# Designing a minibinder against a plasmid stabilization protein

The target is a plasmid stabilization protein from Cytophagales, or possibly one domain of it: MENTEESKFQVIITDQAEVRFYEILDYLYDNYPRERAEQIADELRDTANKLHHHPERGTLESKLANRSQGYRYILYTRTSRTDVKVIYYIDQPSFTVYITDFFPTEKDNLQLPKRNQ

The starting design is a 63-residue minibinder: SVFSFEAFNRLLSFRGDEGYELYLELRREFPGATFTEFALQVRANGSDLDAGAAAVRRRRRAQ

This is the structural model for those sequences.
């Protein structure tokens, strides 16, 4: 049903990814003026939106290499302090990308496997 | 119906100043309230800002 544009992938946000995005916005509202917080959130969203096209260009996530889904990430980079991995996997037969996490890179990498099972 | 990225974009943006002002009002009323909590209640209540805020208030007052 989504194959009206031959190379375009459907992008799906999991419930976990939705929560993680809101938690990032909580942090932004606590640390930036409203306009700036929303600008950063919009840039992160725009980064995730790129996954409609050529999602295979994302980096295989080494901390999840033992998972059968083949987790990948692309980076949203504002400064070295605010990098966020957009964690996802591709279901090739359905032309669908599942975004499962928005992971700030300064967090403990031990949490990434616990959050993405 | 499928939860698409376009639907997420609409939920995330909270149209105009009304959503942000409701969030600030909730924070003043309940200092521990978070945007995450508000956003999830808005989503759970048909993307209705007032219904979402009411749900946050109801949950907080029951504590």
């Amino acid at each position: 049903m989504e194959n009206t544009e031959e190379s375009k992938f459907q992008v799906i946000i999991t419930d976990q990814a939705e929560v993680r995005f809101y938690e990032i916005l909580d942090y932004l509202y606590d640390n930036y003026p409203r306009e700036r917080a929303e600008q950063i959130a919009d840039e992160l969203r725009d980064t995730a939106n790129k996954l409609h096209h050529h999602p295979e260009r994302g980096t295989l996530e080494s901390k999840l290499a033992n998972r059968s889904q083949g987790y990948r990430y692309i980076l949203y980079t504002r400064t070295s302090r605010t990098d966020v991995k957009v964690i996802y996997y591709i279901d090739q037969p359905s032309f669908t990308v599942y975004i499962t996490d928005f992971f700030p890179t300064e967090k403990d990498n031990l949490q990434l496997p616990k959050r993405n099972q | 119906s499928v939860f698409s990225f376009e639907a997420f974009n609409r939920l995330l943006s909270f149209r105009g100043d009304e959503g942000y002002e409701l969030y600030l009002e909730l924070r003043r009323e309940f200092p521990g309230a978070t945007f995450t909590e508000f956003a999830l209640q808005v989503r759970a209540n048909g993307s209705d800002l007032d219904a979402g805020a009411a749900a946050v208030r109801r949950r907080r007052r029951a504590q």

The site spans a target strand (V11 to T14) and two helices, one carrying E18, F21, Y22, D26 and Y29, the other E38, D42 and R45. The binder meets it with a short strand and two helices.

All structures and effects here are computed from predictions of the interface, not measured. Each round makes substitutions in the binder and compares the variant with the baseline, the best design so far.

## 1. L40E and R43Y

What do glutamate and tyrosine do in the binder's second helix?

Result: The variant ranks far lower, and the model cannot place it reliably. In the baseline, L40 rests against target V19 and Y22, while R43 forms salt bridges with target D15 and E18. Putting charge on a nonpolar patch and removing it from an acidic one could both hurt.

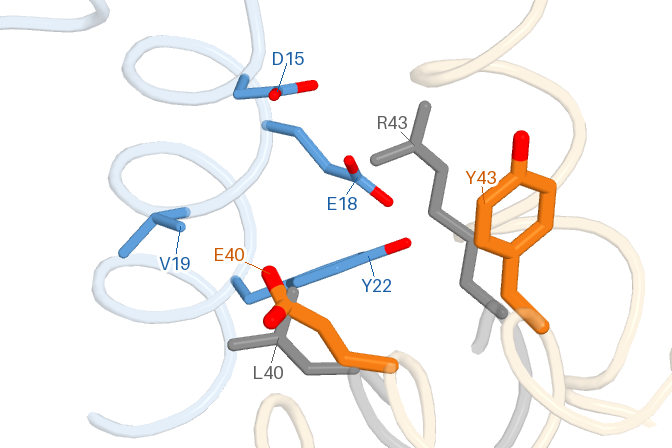
L40E and R43Y overlaid on the earlier pose near D15, E18, V19 and Y22, with old side chains gray, new ones orange and target residues blue. Throughout, dashed lines are the polar contacts of just the one model drawn; the text counts only contacts that most of the models share.

## 2. L12I and L40I

What if a leucine in each helix becomes isoleucine?

Result: Predicted binding is essentially unchanged, and the baseline stays. I12 keeps target F21 and R45 and adds Y22, while I40 still covers target V19 and Y22. Both sites appear to accept another hydrophobic side chain of the same size.

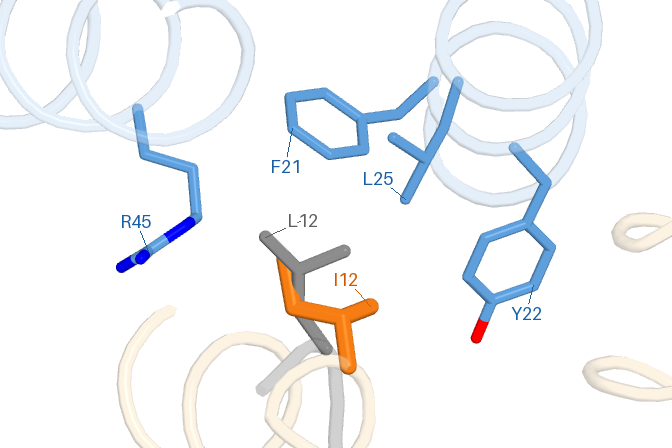
L12I beside target F21, Y22, L25 and R45.

## 3. F8W and Y23E

How does the first helix fare with a larger ring and a new acid?

Result: This is a poorer predicted binder. W8 retains the phenylalanine's contacts with target I13, E18 and F21 and also reaches F102. E23, however, gives up the tyrosine's contact with target Y29 and sits near target D26. That repulsion may contribute, although binder R27 gains a salt bridge to the same aspartate.

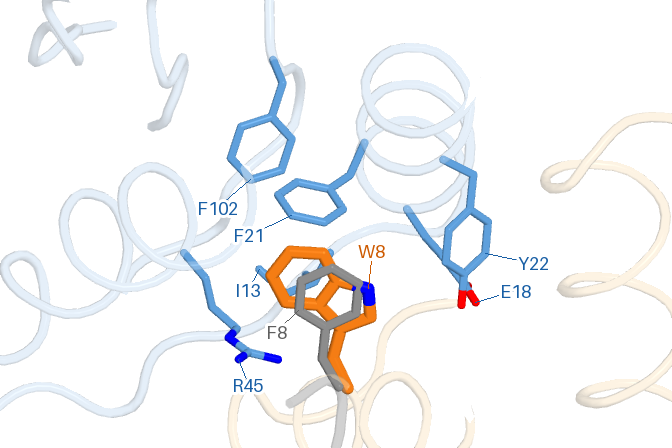
F8W among target I13, E18, F21 and F102.

## 4. T36I and L40T

What follows from exchanging polar and nonpolar character along the second helix?

Result: The design is much less likely to bind, by the model, and has no dependable placement. Baseline T36 hydrogen-bonds to target D26 and the backbone of Y22 and E23. Isoleucine lacks its hydroxyl, while threonine at 40 offers less nonpolar surface to target V19 and Y22. Either loss could matter.

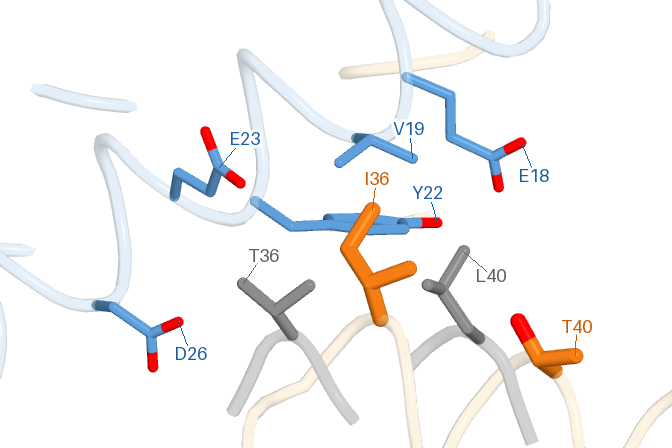
T36I and L40T overlaid on the earlier pose near target V19, Y22, E23 and D26.

## 5. V2T and L40A

What about threonine in the binder's strand and alanine in its second helix?

Result: The predicted effect is strongly negative, with no trustworthy pose. V2 normally lies against target I12, and threonine makes that spot more polar. Alanine is probably too short to cover target V19 and Y22 as L40 does. Position 40 seems to need hydrophobic bulk, though it has never changed alone.

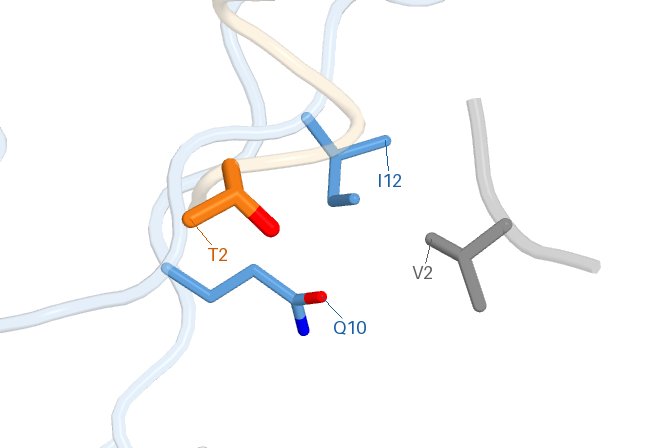
V2T overlaid on the earlier pose near target Q10 and I12.

## 6. F3R and N9D

How does a positive charge in the strand combine with a negative one in the first helix?

Result: The variant is a better predicted binder and becomes the baseline. F3 only grazed the target, whereas R3 pairs backbone to backbone with target I13 and forms a salt bridge with E18. D9 keeps the asparagine's contact with target R45 and adds a salt bridge. Both charges complement their surroundings, so the credit cannot be divided.

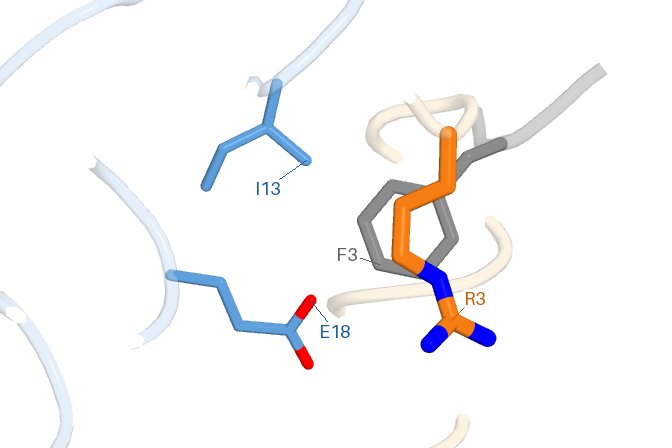
F3R beside target I13 and E18.

## 7. R3Y and R15A

What happens when arginines in the strand and first helix become neutral?

Result: The design ranks lower. Y3 preserves the backbone pairing with target I13 but cannot form a salt bridge with E18. A15 loses the arginine's contacts with target L25, R34 and D42, and nothing replaces them. Either set of losses might explain the decline.

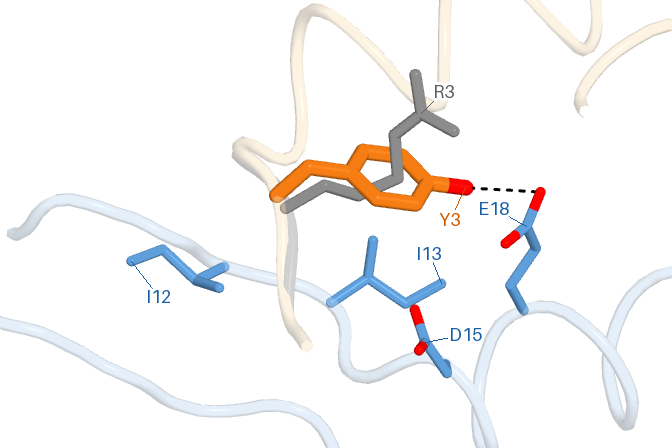
R3Y near target I12, I13, D15 and E18.

## 8. D17Q and Y23R

How does a more positive first helix fare?

Result: It is expected to be a much weaker binder. Q17 trades a salt bridge with target R34 for a hydrogen bond, and binder R15 and G16 lose their backbone bonds to that residue. R23 still touches target Y29 and gains salt bridges with D26 and D30. These apparently fail to offset the disruption around target R34.

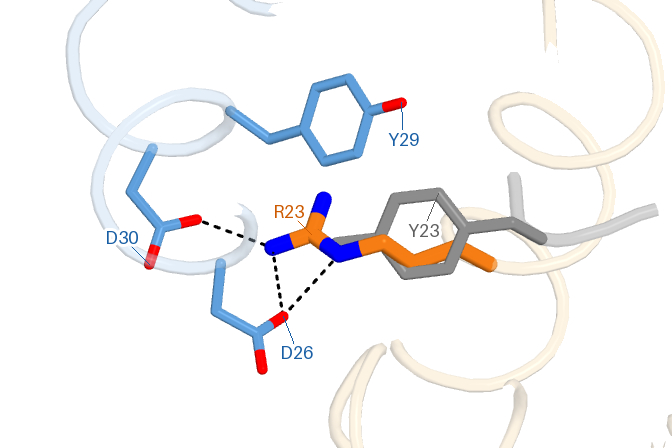
Y23R beside target D26, Y29 and D30.

## 9. S1H and V2I

What do larger side chains do at the binder's N-terminus?

Result: The predicted effect is negative. H1 keeps the backbone bond to target D15 but loses the serine's additional hydrogen bond. I2 touches target I12 and T14, as valine did. Binder R3, F5 and D9 each lose some packing, suggesting that the added bulk disturbs the fit further along.

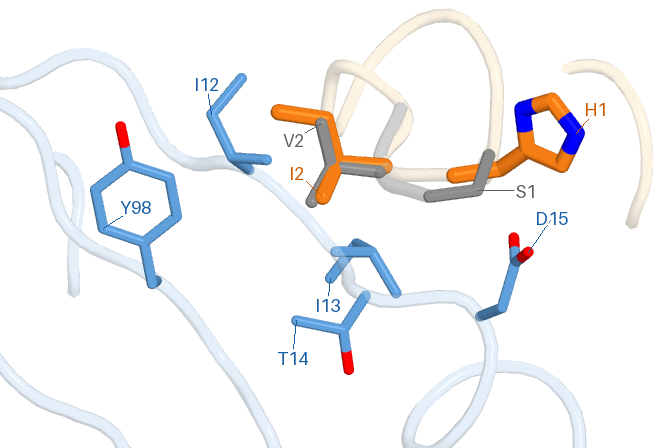
S1H and V2I near target I12, I13, T14 and D15.

## 10. E6F and R15H

What if rings replace two charged side chains in the first helix?

Result: The variant is less likely to bind, by the model. F6 loses the glutamate's hydrogen bond to target H52, and H15 loses the arginine's contacts with target L25, R34 and D42. Neither ring finds a lasting partner, so the pair seems to remove interactions without supplying any.

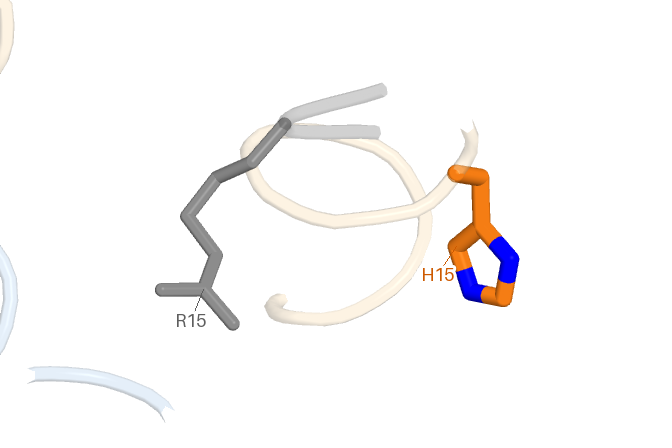
R15H with the old binder overlaid on the new pose, and no target residue close enough to draw.

## 11. V2P and D9S

How do proline in the strand and serine in the first helix compare?

Result: The design ranks about level, leaving the baseline in place. P2 only brushes the target strand that valine rested against, and S9 gives up the salt bridge with target R45. The contacts do not explain the tie, but it suggests that this bridge is dispensable.

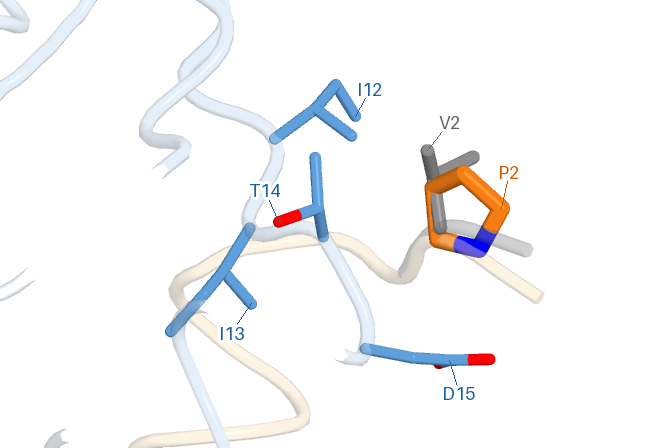
V2P beside target I12, I13, T14 and D15.

## 12. S1E and Y20G

What comes of an acidic N-terminus and a glycine in the first helix?

Result: This is a far poorer predicted binder. E1 keeps its backbone bond to target D15 but brings like charges together. G20 abandons the tyrosine's contacts with target Y29 and R34, and binder D17 loses its salt bridge to the latter. Repulsion, lost packing and glycine's tendency to loosen helices may all contribute.

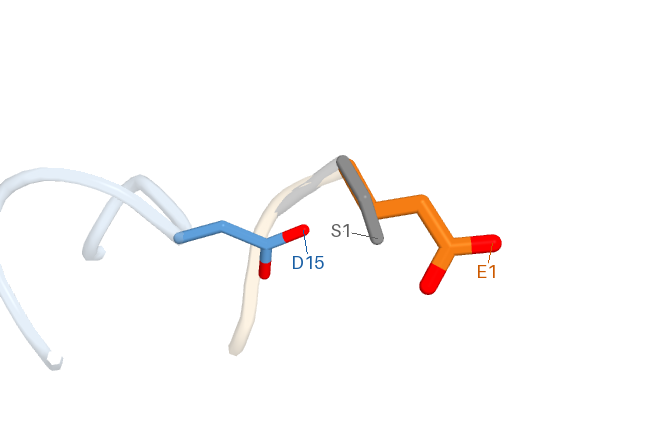
S1E beside target D15.

## 13. F5Y and F8M

What if the phenylalanines early in the first helix become tyrosine and methionine?

Result: The variant ranks lower. F5 nestled among target V11, R45, A48, N49 and I99, with a backbone bond to V11. Y5 leaves all these for target H52, perhaps because its hydroxyl does not fit. M8 keeps target I13 and F21 but exchanges E18 for R45, so its role is less clear.

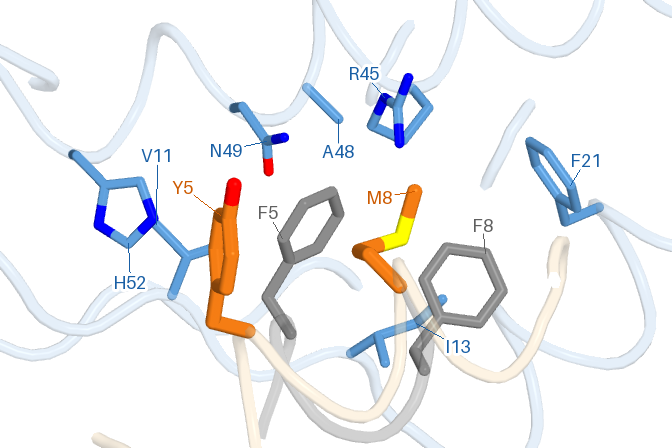
F5Y and F8M near target V11, I13, F21, R45 and H52.

## 14. R3M and E6D

What do methionine in the strand and a shorter acid in the first helix do?

Result: The predicted effect is neutral, and the baseline stands. M3 keeps the backbone pairing with target I13 and lies against E18 without a salt bridge. D6 loses the hydrogen bond to target H52. Neither lost interaction appears essential, though new contacts elsewhere, such as binder F5 with target I13, may compensate.

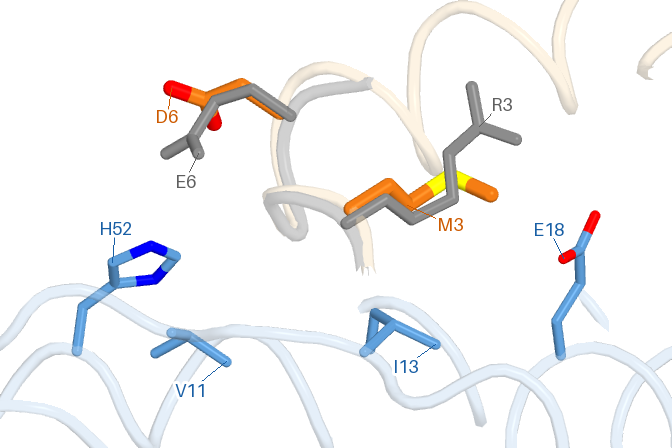
R3M and E6D near target V11, I13, E18 and H52.

## 15. E6S and G16M

How does the first helix respond to a smaller residue at 6 and a larger one at 16?

Result: The variant is expected to be a stronger binder and becomes the baseline. M16 keeps glycine's backbone bond to target R34 and adds packing against L25 and E38, while S6 scarcely reaches target H52. Binder D9 and S13 gain hydrogen bonds to target R45, and binder R15 leaves target L25. Filling the space at 16 is a plausible cause, though it is not tested alone.

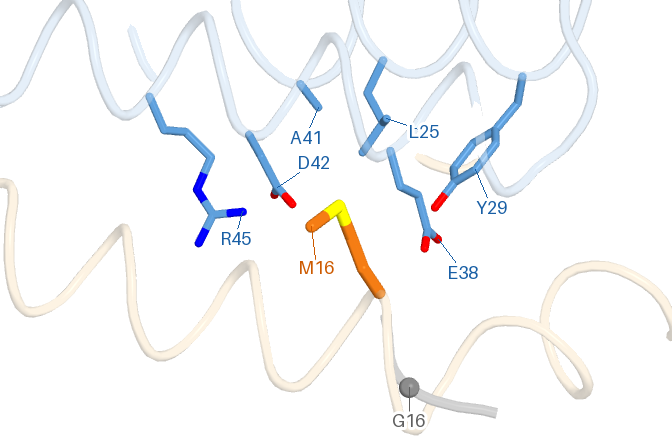
G16M near target L25, Y29, E38 and A41, with the old binder overlaid on the new pose.

## 16. F8W and F35I

What if one helix's phenylalanine grows while the other's shrinks?

Result: The predicted effect is negative. W8 gains a hydrogen bond to target E18, but binder R3 loses its salt bridge there. I35 keeps target L25, Y29 and the backbone bond to D26. Both new side chains lose touch with target Y22, which suggests that the phenylalanines fit this surface better.

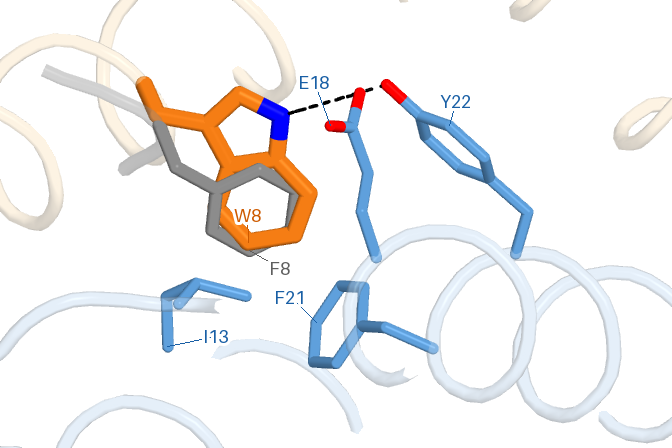
F8W among target I13, E18, F21 and Y22.

## 17. R3Y and F35M

How does tyrosine in the strand combine with methionine in the second helix?

Result: The design ranks far lower. Y3 stays paired with target I13 but loses the salt bridge to E18, and M35 keeps target L25 and Y29 but loses Y22. Because methionine at 3 was tolerated, lost charge alone is an unlikely explanation. These modest contact changes do not fully account for so large a drop.

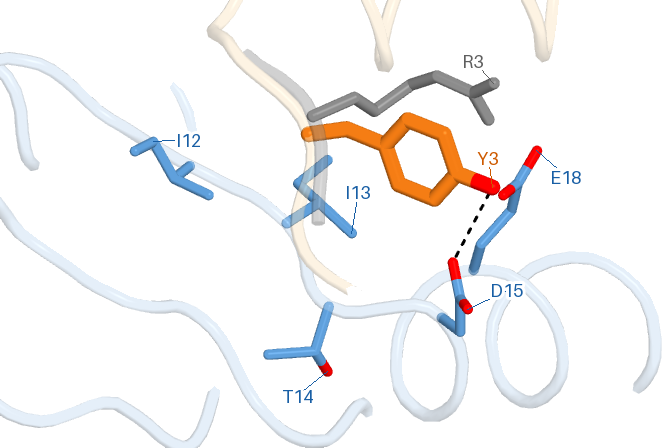
R3Y near target I13, T14, D15 and E18.

## 18. R3E and L12R

What follows from reversing the strand's charge and adding arginine to the first helix?

Result: The variant is much less likely to bind, by the model, and its pose shifts. E3, probably repelled by target E18, loses steady contact, and binder S1 and V2 lose interactions too. R12 leaves target F21 and Y22 for a salt bridge with D42, but sits close to the positive R45. Both charges look poorly matched to their original sites.

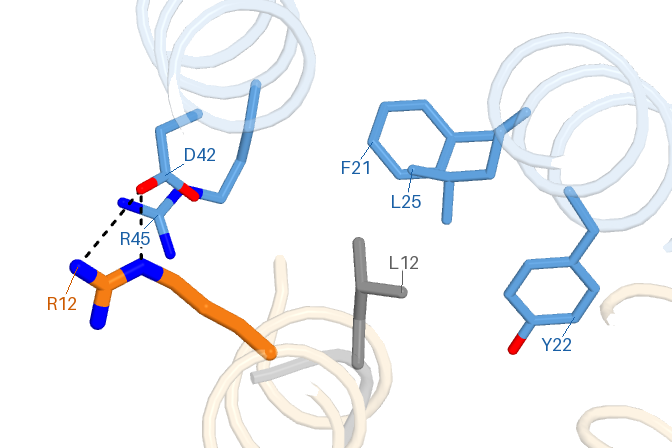
L12R near target F21, Y22, D42 and R45.

## 19. L11M and R15V

What do methionine and valine do in the middle of the first helix?

Result: The design ranks higher and becomes the baseline. M11 lightly touches target E18 and Y22, where leucine made no steady contact. V15 gives up the arginine's salt bridge with target E18 and hydrogen bond to Y22, so the contacts do not explain the gain. Variants removing R15 fared worse earlier, but M16 has since taken over its contact with target L25, perhaps making it expendable.

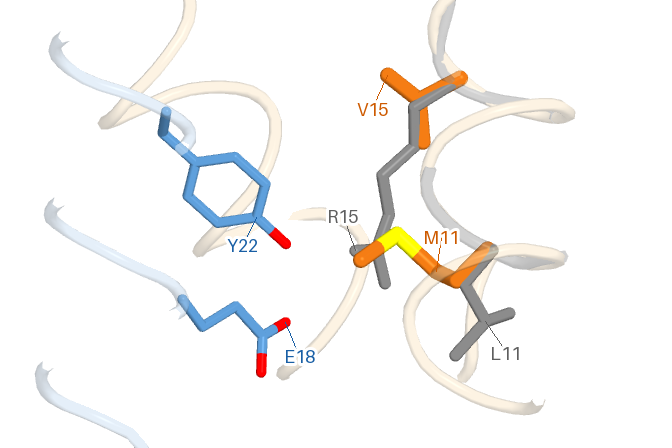
L11M and R15V near target E18 and Y22.

## The final design

The best design carries F3R, E6S, N9D, L11M, R15V and G16M. It ranks far above the start, and its interface is predicted with confidence.

Its sequence is: SVRSFSAFDRMLSFVMDEGYELYLELRREFPGATFTEFALQVRANGSDLDAGAAAVRRRRRAQ

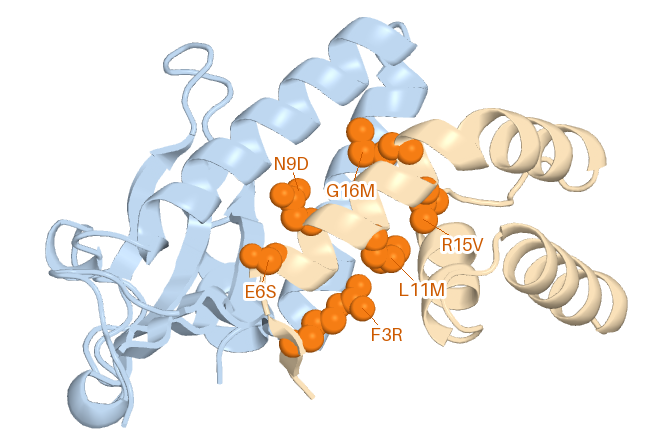
The final complex, with the target pale blue, the binder pale orange and side chains that differ from the start as orange spheres.

## What this target wants

Substitutions always came in pairs, so preferences at single positions are inferences. The predictions favor a hydrophobic core: phenylalanine at binder positions 5 and 8 against the target's strand and helices, leucine or isoleucine at 12 and 40 around target Y22, and methionine at 16 against target L25. Aromatic side chains at binder 20, 23 and 35 cover target Y29.

Around that core, the predictions favor backbone pairing with target V11, I13 and D15, a small serine at binder position 1, and arginine or methionine at 3. The best design also keeps binder T36 hydrogen-bonded to target D26, binder R43 paired with target D15 and E18, and binder D9 facing target R45, though serine is tolerated at 9.

The predictions disfavor acids at binder 1, 3 and 23 beside the target's own acids, arginine at 12, small or polar residues at 40, and replacing the rings at 5, 8, 20 and 35. New salt bridges do not guarantee a better predicted binder, particularly when existing packing or backbone bonds are lost.